Side-chain substitutions in a nanobody against a Parcubacteria SHSP domain

A phenylalanine, flanked on its strand by an isoleucine and an arginine, marked the binding site on the target, an SHSP domain-containing protein from the Parcubacteria group. The site also took in a second strand and the N-terminal segment. All structures and binding changes reported here came from computational modelling of the interface, not from measurement.

Target sequence: MPDYSLEFLRPESHSEIPWLTRSDEGELAVDVYETDKAIFVKTAIAGVKPENLSLSLTHDMLTIKGKRYDEETEKRNYLCQECHWGAFSRTIILPAEINVTKAEAIFRGGILSIKLPKTKGGNIKLKVEED

Starting nanobody sequence: QVQLVESVGGLVQPGDSLRLSCAASGPRVYLNEGAWFRQVPGKEREFVSHISNDGRTNYADSVEGRFTISRDSAKRTVYLQMNTLAPEDTAAYYCAASAWVLDEDGTLRYQLSWGQGTLVTVSS

The predicted pose of the binder on its target:
């Protein structure tokens, strides 16, 4: 069996729009850049275990979701509480169609780096005239 | 490289139950999301069920209420409990899973893998 993209793990749902993060989720800060052949996404994610970091990708959209748990259970009185604990997410609408099956992601040293190769034929707007 | 090892399927009668499992093999694997698909020969592969890393589940309309997807992160295994099986459930069942894999250099790589498929036959 060939590897399939993350897009095939679930059907697209119309009941939830990924960029609407109105719950208690934190919005993840990202860098997005491109070259002729690929789109890149980079973000720093401190304190996240791999089992709590999830990527979802379609031909034009990337969602990064995760949870940052405070594993200490001792009762405490906060003197300052500025870290975000709990769920976070970010949805990125991509400027071009990508080849989902060739997407790559690595996580090292708290840095998530994602490479999204573009499809042959370039940007999404190049396909509109031919439909 | 993450390989997914599926349980053996089987031949069952209408109304029976069957549980499929799909274990991620390989060292240093952190299972993330899981899914099941099925394919009748000559037809396109269709979605059956999905479980996200936070435990939310989704089902195709044709199986909702009868099938249950679950995950055991410690065993790195995804399950599909299939109840009230009918002849139309006859298909090759494929698991899919995403996982983080830790390389020797300390780099985690996100991988999507598919099982080889297991046949479930429900007699007509």
């Amino acid at each position: 069996m060939p590897d399939y993209s993350l897009e095939f793990l679930r059907p697209e749902s119309h009941s939830e729009i990924p960029w609407l993060t109105r719950s208690d989720e934190g919005e993840l800060a990202v860098d997005v850049y491109e070259t002729d052949k690929a789109i890149f996404v980079k973000t720093a994610i401190a304190g996240v275990k791999p089992e709590n970091l999830s990527l979802s990708l379609t031909h034009d959209m990337l969602t990064i979701k995760g949870k940052r748990y405070d594993e200490e259970t001792e009762k405490r009185n906060y003197l300052c509480q500025e870290c975000h604990w709990g769920a976070f997410s970010r949805t990125i609408i991509l400027p071009a169609e990508i080849n989902v099956t060739k997407a790559e992601a690595i996580f090292r040293g708290g840095i998530l780096s994602i490479k999204l190769p573009k499809t042959k034929g370039g940007n999404i707007k190049l396909k509109v005239e031919e439909d | 490289q993450v390989q997914l090892v599926e349980s053996v399927g089987g031949l069952v009668q209408p109304g029976d139950s069957l549980r499929l499992s799909c274990a991620a093999s390989g060292p240093r694997v952190y299972l993330n999301e899981g899914a099941w698909f099925r394919q009748v020969p000559g037809k396109e592969r269709e979605f059956v069920s999905h479980i996200s890393n936070d435990g939310r589940t989704n089902y195709a309309d044709s199986v909702e209420g009868r099938f249950t997807i679950s995950r055991d992160s410690a065993k790195r295994t995804v399950y599909l409990q299939m109840n009230t099986l009918a002849p139309e459930d006859t298909a090759a069942y494929y698991c899919a899973a995403s996982a983080w894999v830790l390389d020797e250099d300390g780099t985690l790589r996100y991988q999507l893998s598919w099982g080889q498929g297991t046949l479930v036959t429900v007699s007509s």

Numbering runs sequentially along each chain and follows no antibody scheme. All substitutions were in the binder, and each trial started from the best design so far.

Trial 1. His50Val in CDR2 was paired with Trp100Met in CDR3. His50 had touched target Leu9 and Arg10. Trp100 had lain among target Pro50, Leu53, Leu55, Ile106, Phe107 and Leu112, hydrogen bonding to the backbone of Pro50 and Leu53. The binder's predicted grip was loosened. The pose shifted, Val50 met target Phe8, and Met100 only grazed Leu53 and Leu55. Methionine lacks the indole's breadth and its hydrogen bond donor, a likely cause, although neither substitution was tested alone.

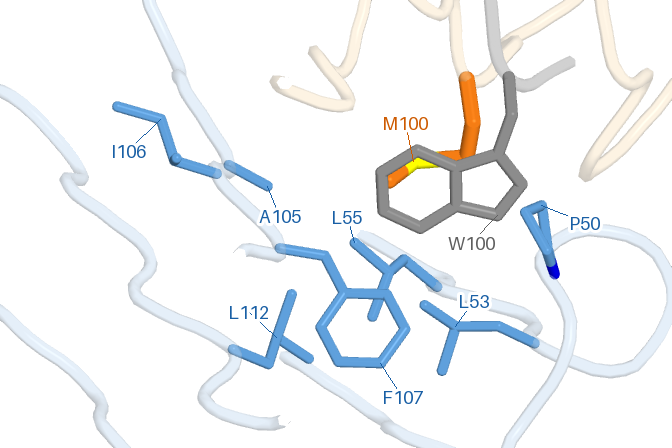
Trp100Met near target Pro50, Leu53, Leu55 and Phe107, with the old side chain gray, the new one orange and target residues blue. Here and below, any dashes link polar atoms that lie close in one sampled model; the description keeps to bonds found in a majority of the models.

Trial 2. Leu108Tyr and Leu112Asn altered CDR3. Leu108 had rested on target Pro50 and Phe107, pairing backbones with the latter, and Leu112 on target Ser5, Leu6 and Leu9. The variant's predicted binding paralleled that of the best design so far. Tyr108 kept the leucine's contacts, while Asn112 retained only Leu6, suggesting that the binder depended little on packing at position 112.

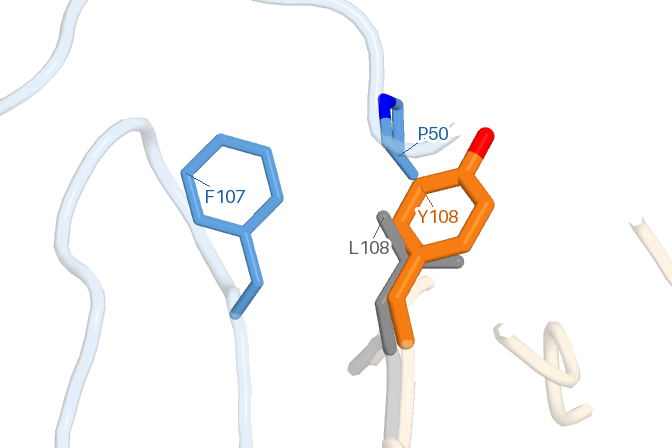
Leu108Tyr beside target Pro50 and Phe107.

Trial 3. Tyr110Asn was combined with Leu112Ile. Tyr110, in CDR3, had touched target Leu6 and Leu55 and hydrogen bonded to the backbone of Leu55 and Ala105; Leu112 had lain against the target's N-terminal segment. The predicted outcome for target engagement was a large loss. The binder could not be placed reliably. Asparagine was probably too short and polar to replace a ring between leucines.

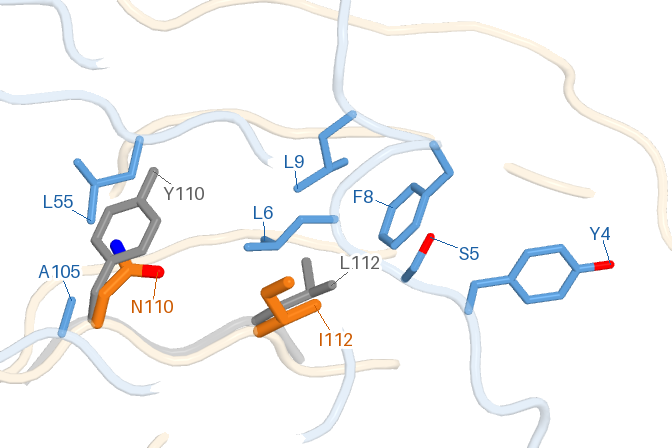
Tyr110Asn and Leu112Ile with target Ser5, Leu6, Leu9, Leu55 and Ala105.

Trial 4. Leu112Ile was made alone, replacing the leucine that touched target Ser5, Leu6 and Leu9. The computed change in binding was negligible. Ile112 gave up those contacts and merely brushed target Val100. This tolerance pointed to Tyr110Asn as the main cause of the preceding loss.

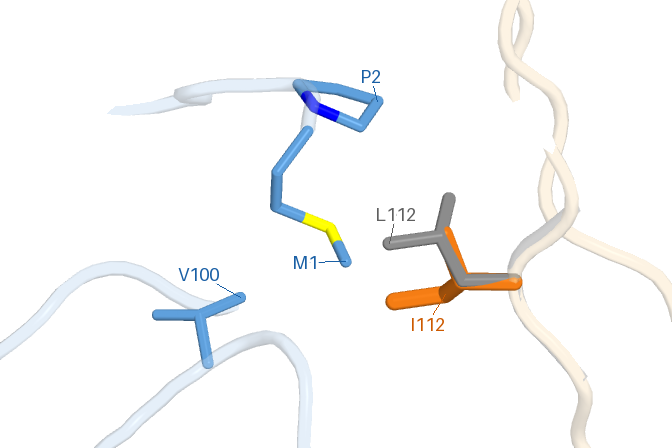
Leu112Ile with target Met1, Pro2 and Val100, the old binder laid onto the new pose.

Trial 5. Glu33Trp in CDR1 accompanied Thr107Asn and Leu108Met in CDR3. Glu33 had hydrogen bonded to target Ser54, Thr107 had touched target Ile106 and bonded to Arg108, and Leu108 had covered target Pro50 and Phe107. With these engineered in, the target was predicted to find the binder a much looser partner. No dependable pose emerged. A bulky tryptophan may have crowded the strand around Ser54, but the three effects could not be separated.

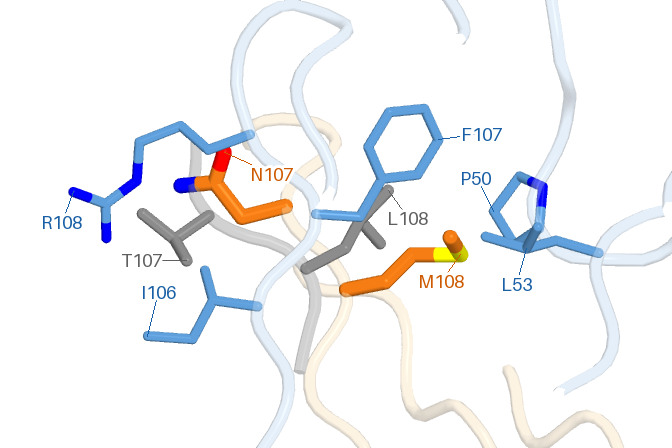
Leu108Met and Thr107Asn with target Pro50, Ile106, Phe107 and Arg108.

Trial 6. CDR3 received Ser98Gly, Leu108Gly and Arg109Lys. Ser98 had grazed target Leu6 and Leu9, Leu108 had covered target Pro50 and Phe107, and Arg109 had leaned on target Ile106. The modelled grip on the target was loosened. Gly108 kept only its backbone pairing, Lys109 scarcely reached Ile106, and the pose moved. Binder Asp105 lost its salt bridge to target Arg108, and binder Tyr110 its bond to target Leu55. The two glycines may have left the loop too flexible.

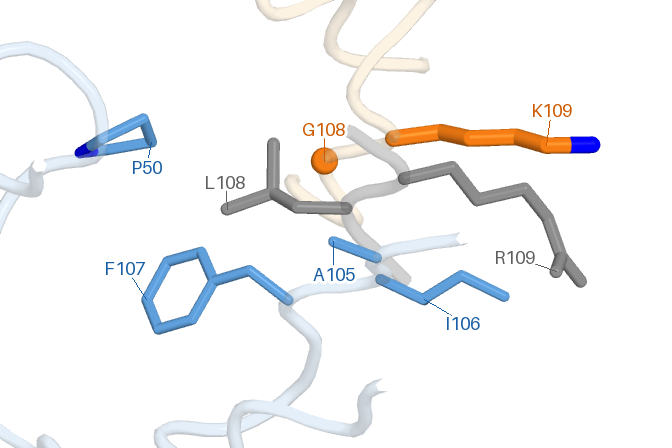
Leu108Gly and Arg109Lys with target Pro50, Ala105, Ile106 and Phe107.

Trial 7. Trp100Leu and Leu108Glu replaced two residues that had both contacted target Pro50 and Phe107. In predicted binding, the variant greatly underperformed the best design so far. Its placement was uncertain. A smaller side chain in the hydrophobic pocket and a carboxylate at its rim were both plausible liabilities.

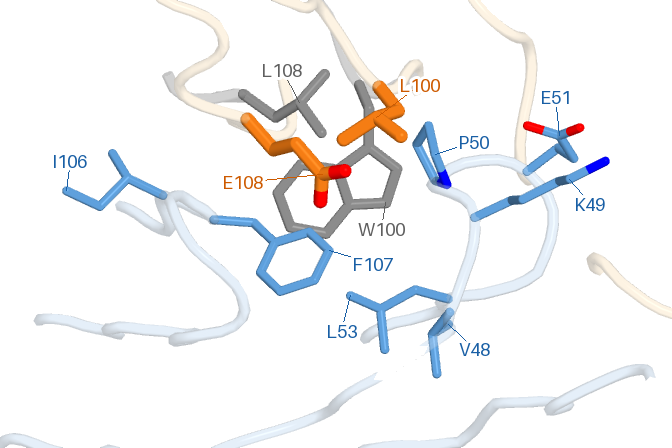
Trp100Leu and Leu108Glu near target Pro50, Leu53 and Phe107, the variant laid onto the earlier design's pose.

Trial 8. Tyr30Arg in CDR1 was joined by Leu108Val and Arg109His. Tyr30 had touched target Pro50, Leu108 target Pro50 and Phe107, and Arg109 target Ile106. The computed outcome for engagement was a large loss. Without a trustworthy pose the cause remained open, although two hydrophobic contacts with Pro50 had been altered at once.

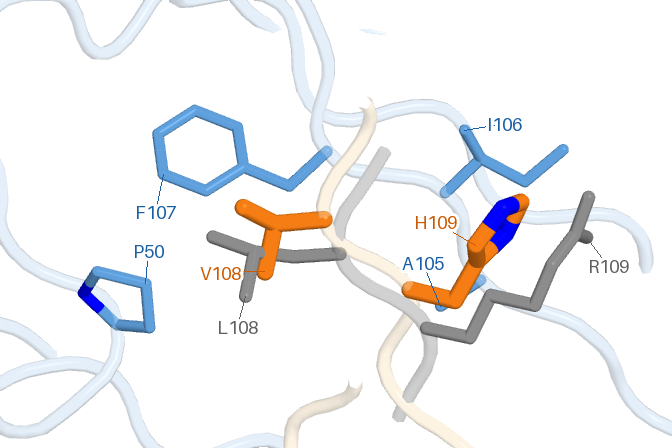
Leu108Val and Arg109His with target Pro50, Ile106 and Phe107.

Trial 9. Gly34Leu changed a CDR1 residue that had no steady contact with the target. The predicted change in binding was an increase, and the substitution was carried forward. Leu34 also stayed clear of the target, but binder Glu33 now reached target Leu9, and binder Ala35 and Ala96 met target Phe8. The leucine probably acted indirectly, filling space within the nanobody and positioning its neighbours.

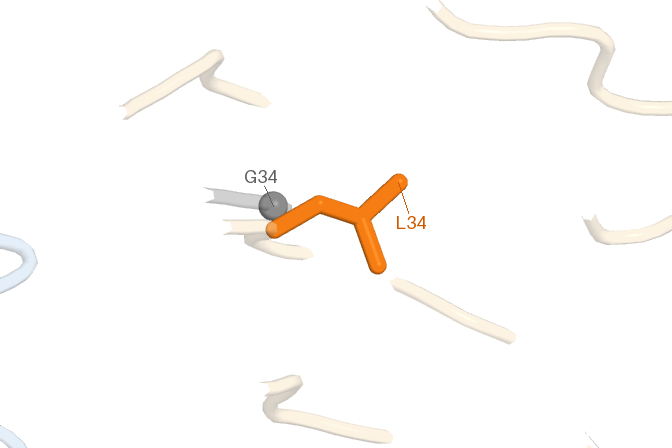
Gly34Leu, with no target residue close enough to be drawn.

Trial 10. Asp105Lys, Leu108Ile and Tyr110Ala were made in CDR3. Asp105 had formed a salt bridge with target Arg108, Leu108 had covered target Pro50 and Phe107, and Tyr110 had engaged target Leu55 and Ala105. Built this way, the binder was expected to be a far looser partner. No credible pose was found. Removing the ring at position 110 echoed trial 3, and a lysine facing arginine may have added repulsion.

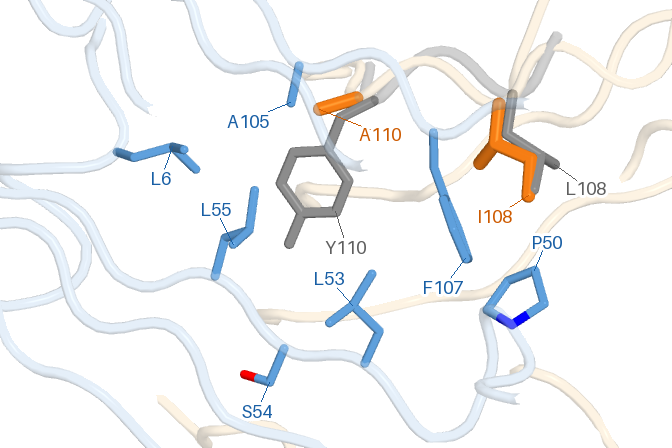
Leu108Ile and Tyr110Ala with target Pro50, Leu55, Ala105 and Phe107.

Trial 11. The binder was altered by Tyr30Val, where the tyrosine had rested on target Pro50. Its predicted grip was thereby loosened. Val30 still touched Pro50 and added target Glu51, so local contacts did not explain the result. Binder Trp100 lost contact with target Ala105, and binder Leu112 with target Phe8, perhaps reflecting a subtle reseating.

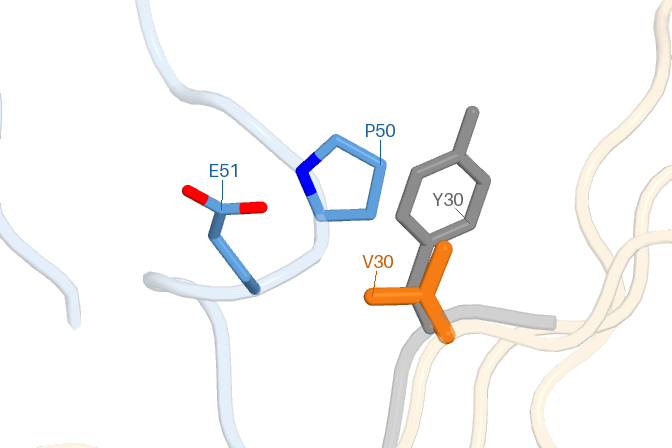
Tyr30Val beside target Pro50 and Glu51.

Trial 12. Arg56Ser in CDR2 accompanied Tyr110Phe and Leu112Pro. Arg56 had sat near the like-charged target Lys65, Tyr110 had touched and bonded to target Leu55, and Leu112 had met target Ser5 and Phe8. The variant's modelled binding matched that of the best design so far. Ser56 and Pro112 made no lasting contact. Phe110 lost the bond to Leu55 but kept the packing and the backbone pairing with target Ala105, suggesting that the ring mattered more than the hydroxyl.

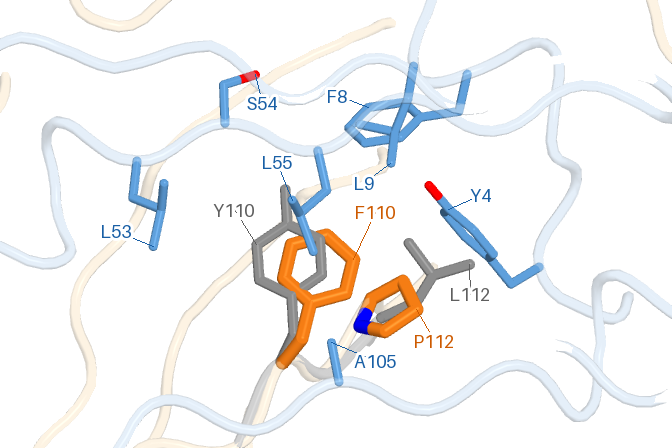
Tyr110Phe and Leu112Pro with target Phe8, Leu9, Leu55 and Ala105.

Trial 13. Glu33Lys, Arg56Leu and Leu102Glu spanned all three CDRs. Glu33 had touched target Leu9 and bonded to Ser54, Arg56 had lain near target Lys65, and Leu102 had made no steady contact. The predicted outcome for engagement was an improvement, and all three were retained. Lys33 lay against target Phe8, Leu56 grazed target Glu12, and Glu102 remained free. Binder Asn32 and Asn53 gained hydrogen bonds to target Glu51 (backbone) and Asn52, respectively. Those bonds and relief of the charge clash may have helped, but both had also occurred in trial 12 without a gain.

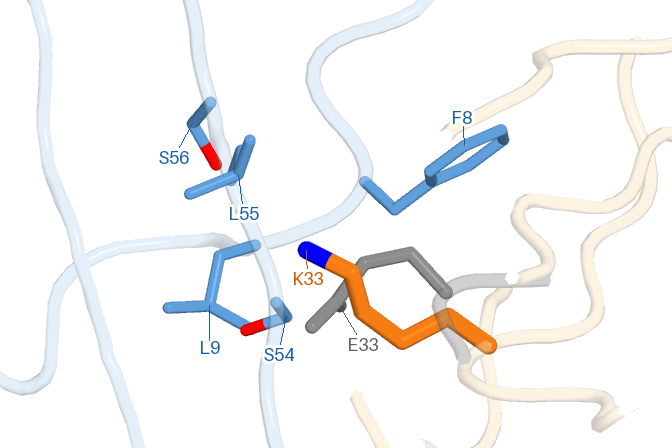
Glu33Lys with target Phe8, Leu9, Ser54 and Leu55.

Trial 14. His50Met was paired with Trp100His. His50 had only skimmed target Phe8, Leu9 and Arg10, whereas Trp100 had filled the pocket between target Leu53 and Phe107. The computed change in binding was a large decrease. The complex could not be modelled with confidence. Histidine can donate a hydrogen bond, but its smaller, polar ring probably filled the pocket poorly.

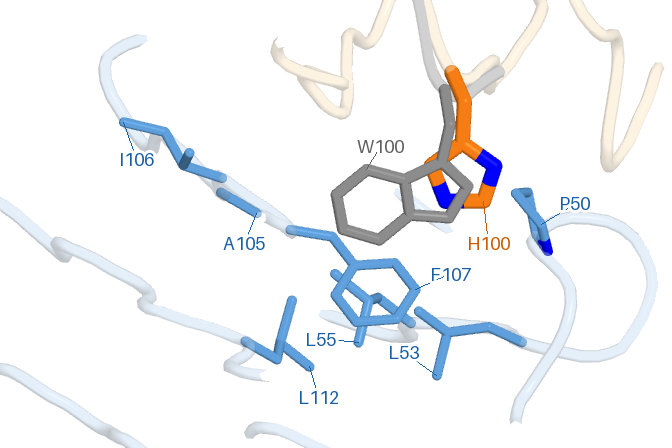
Trp100His among target Pro50, Leu53, Leu55, Phe107 and Leu112.

Trial 15. Lys33Asp, Asp105Tyr and Tyr110Phe were introduced. Lys33 had touched target Phe8, Asp105 had paired with target Arg108, and Tyr110 had engaged target Leu55 and Ala105. The target was predicted to find this binder an essentially unchanged partner. Asp33 formed a salt bridge with target Arg10, Tyr105 held Arg108 through a backbone hydrogen bond, and Phe110 still covered Leu55. The new salt bridge may have offset the lost one.

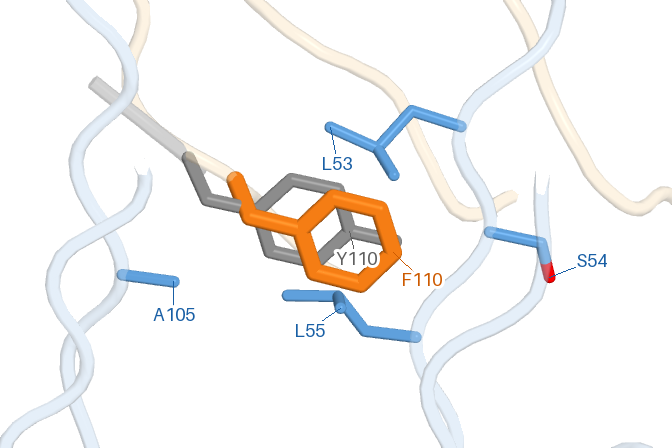
Tyr110Phe with target Leu53, Ser54, Leu55 and Ala105.

Trial 16. The binder was altered by Asn32Asp in CDR1 and Ser98Val in CDR3. Asn32 had touched target Ser54 and bonded to the backbone of Glu51 and Leu53; Ser98 had touched target Phe8. The predicted grip was tightened, and both substitutions were kept. Asp32 hydrogen bonded to Ser54 and Val98 settled against target Leu9, although binder Asn53 and Asp54 lost polar contacts. A carboxylate suits a hydroxyl and valine suits leucine, so either could have contributed.

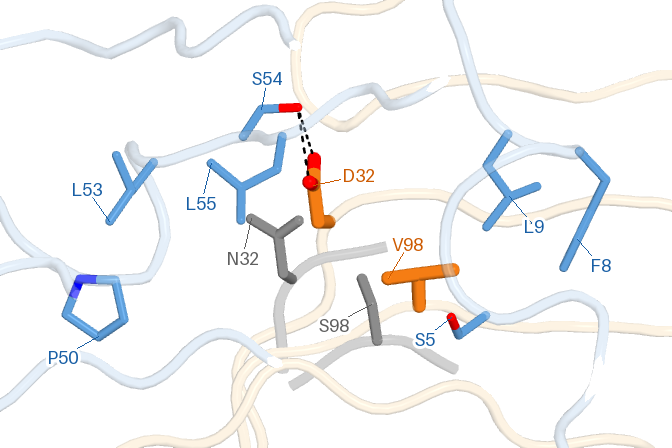
Asn32Asp and Ser98Val with target Phe8, Leu9, Leu53 and Ser54.

Trial 17. Leu108Ala and Leu112Gly trimmed side chains that had touched target Pro50 and Phe107, and target Ser5 and Phe8, respectively. Predicted binding paralleled that of the best design so far. Ala108 preserved the backbone pairing with Phe107, Gly112 hardly reached Ser5, and binder Asp32 gained a bond to the backbone of target Leu55. Position 108 therefore seemed to contribute chiefly through its main chain.

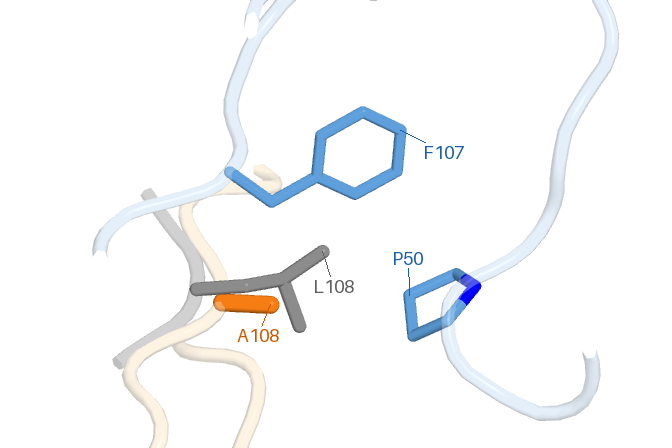
Leu108Ala beside target Pro50 and Phe107.

Trial 18. Thr107Trp replaced a residue that had touched target Ile106 and Arg108 and hydrogen bonded to the latter. The predicted outcome for engagement was no appreciable change. Trp107 lay against both residues without the hydrogen bond, suggesting room for bulk but little reward for it.

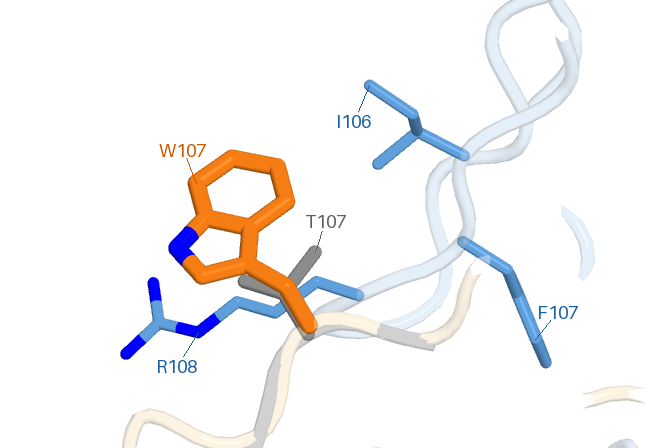
Thr107Trp with target Ile106, Phe107 and Arg108.

The best design overall was that of trial 16, carrying Asn32Asp, Glu33Lys, Gly34Leu, Arg56Leu, Ser98Val and Leu102Glu. Its interface was modelled with confidence, and it was predicted to bind far better than the starting nanobody.

Final sequence: QVQLVESVGGLVQPGDSLRLSCAASGPRVYLDKLAWFRQVPGKEREFVSHISNDGLTNYADSVEGRFTISRDSAKRTVYLQMNTLAPEDTAAYYCAAVAWVEDEDGTLRYQLSWGQGTLVTVSS

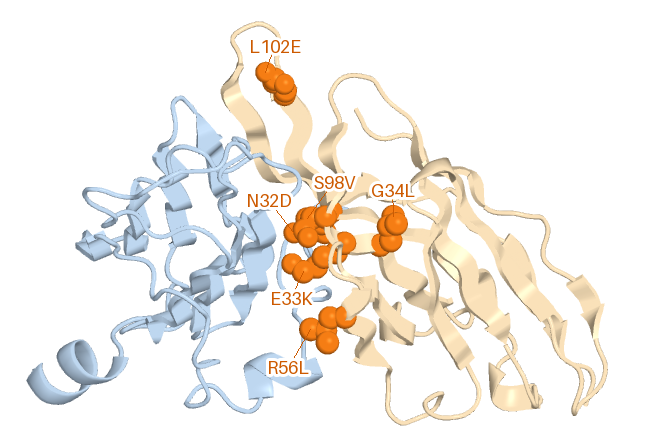
The whole final complex, with the target pale blue, the binder pale orange and side chains differing from the start as orange spheres.

The predictions favored a binder anchored by CDR3, with Trp100 in the target pocket lined by Pro50, Leu53, Leu55, Ile106, Phe107 and Leu112. They also favored an aromatic ring, tyrosine or phenylalanine, at binder position 110 against target Leu55, and backbone pairing of binder positions 108 and 110 with target Phe107 and Ala105. Around this core, they favored Tyr30 over valine beside target Pro50, and leucine over glycine at binder position 34. The best design also offered Asp32 and Lys33 to target Ser54, Val98 to target Leu9, and an uncharged residue at position 56, although these were never tested singly.

Binder position 112 tolerated wide variation, position 107 accepted tryptophan, and position 108 accepted tyrosine or alanine. The changes to avoid, on these predictions, were smaller residues at binder position 100 and loss of the ring at 110. Glycine or glutamate at 108 and lysine at 105 were also suspect, though each appeared only alongside other substitutions.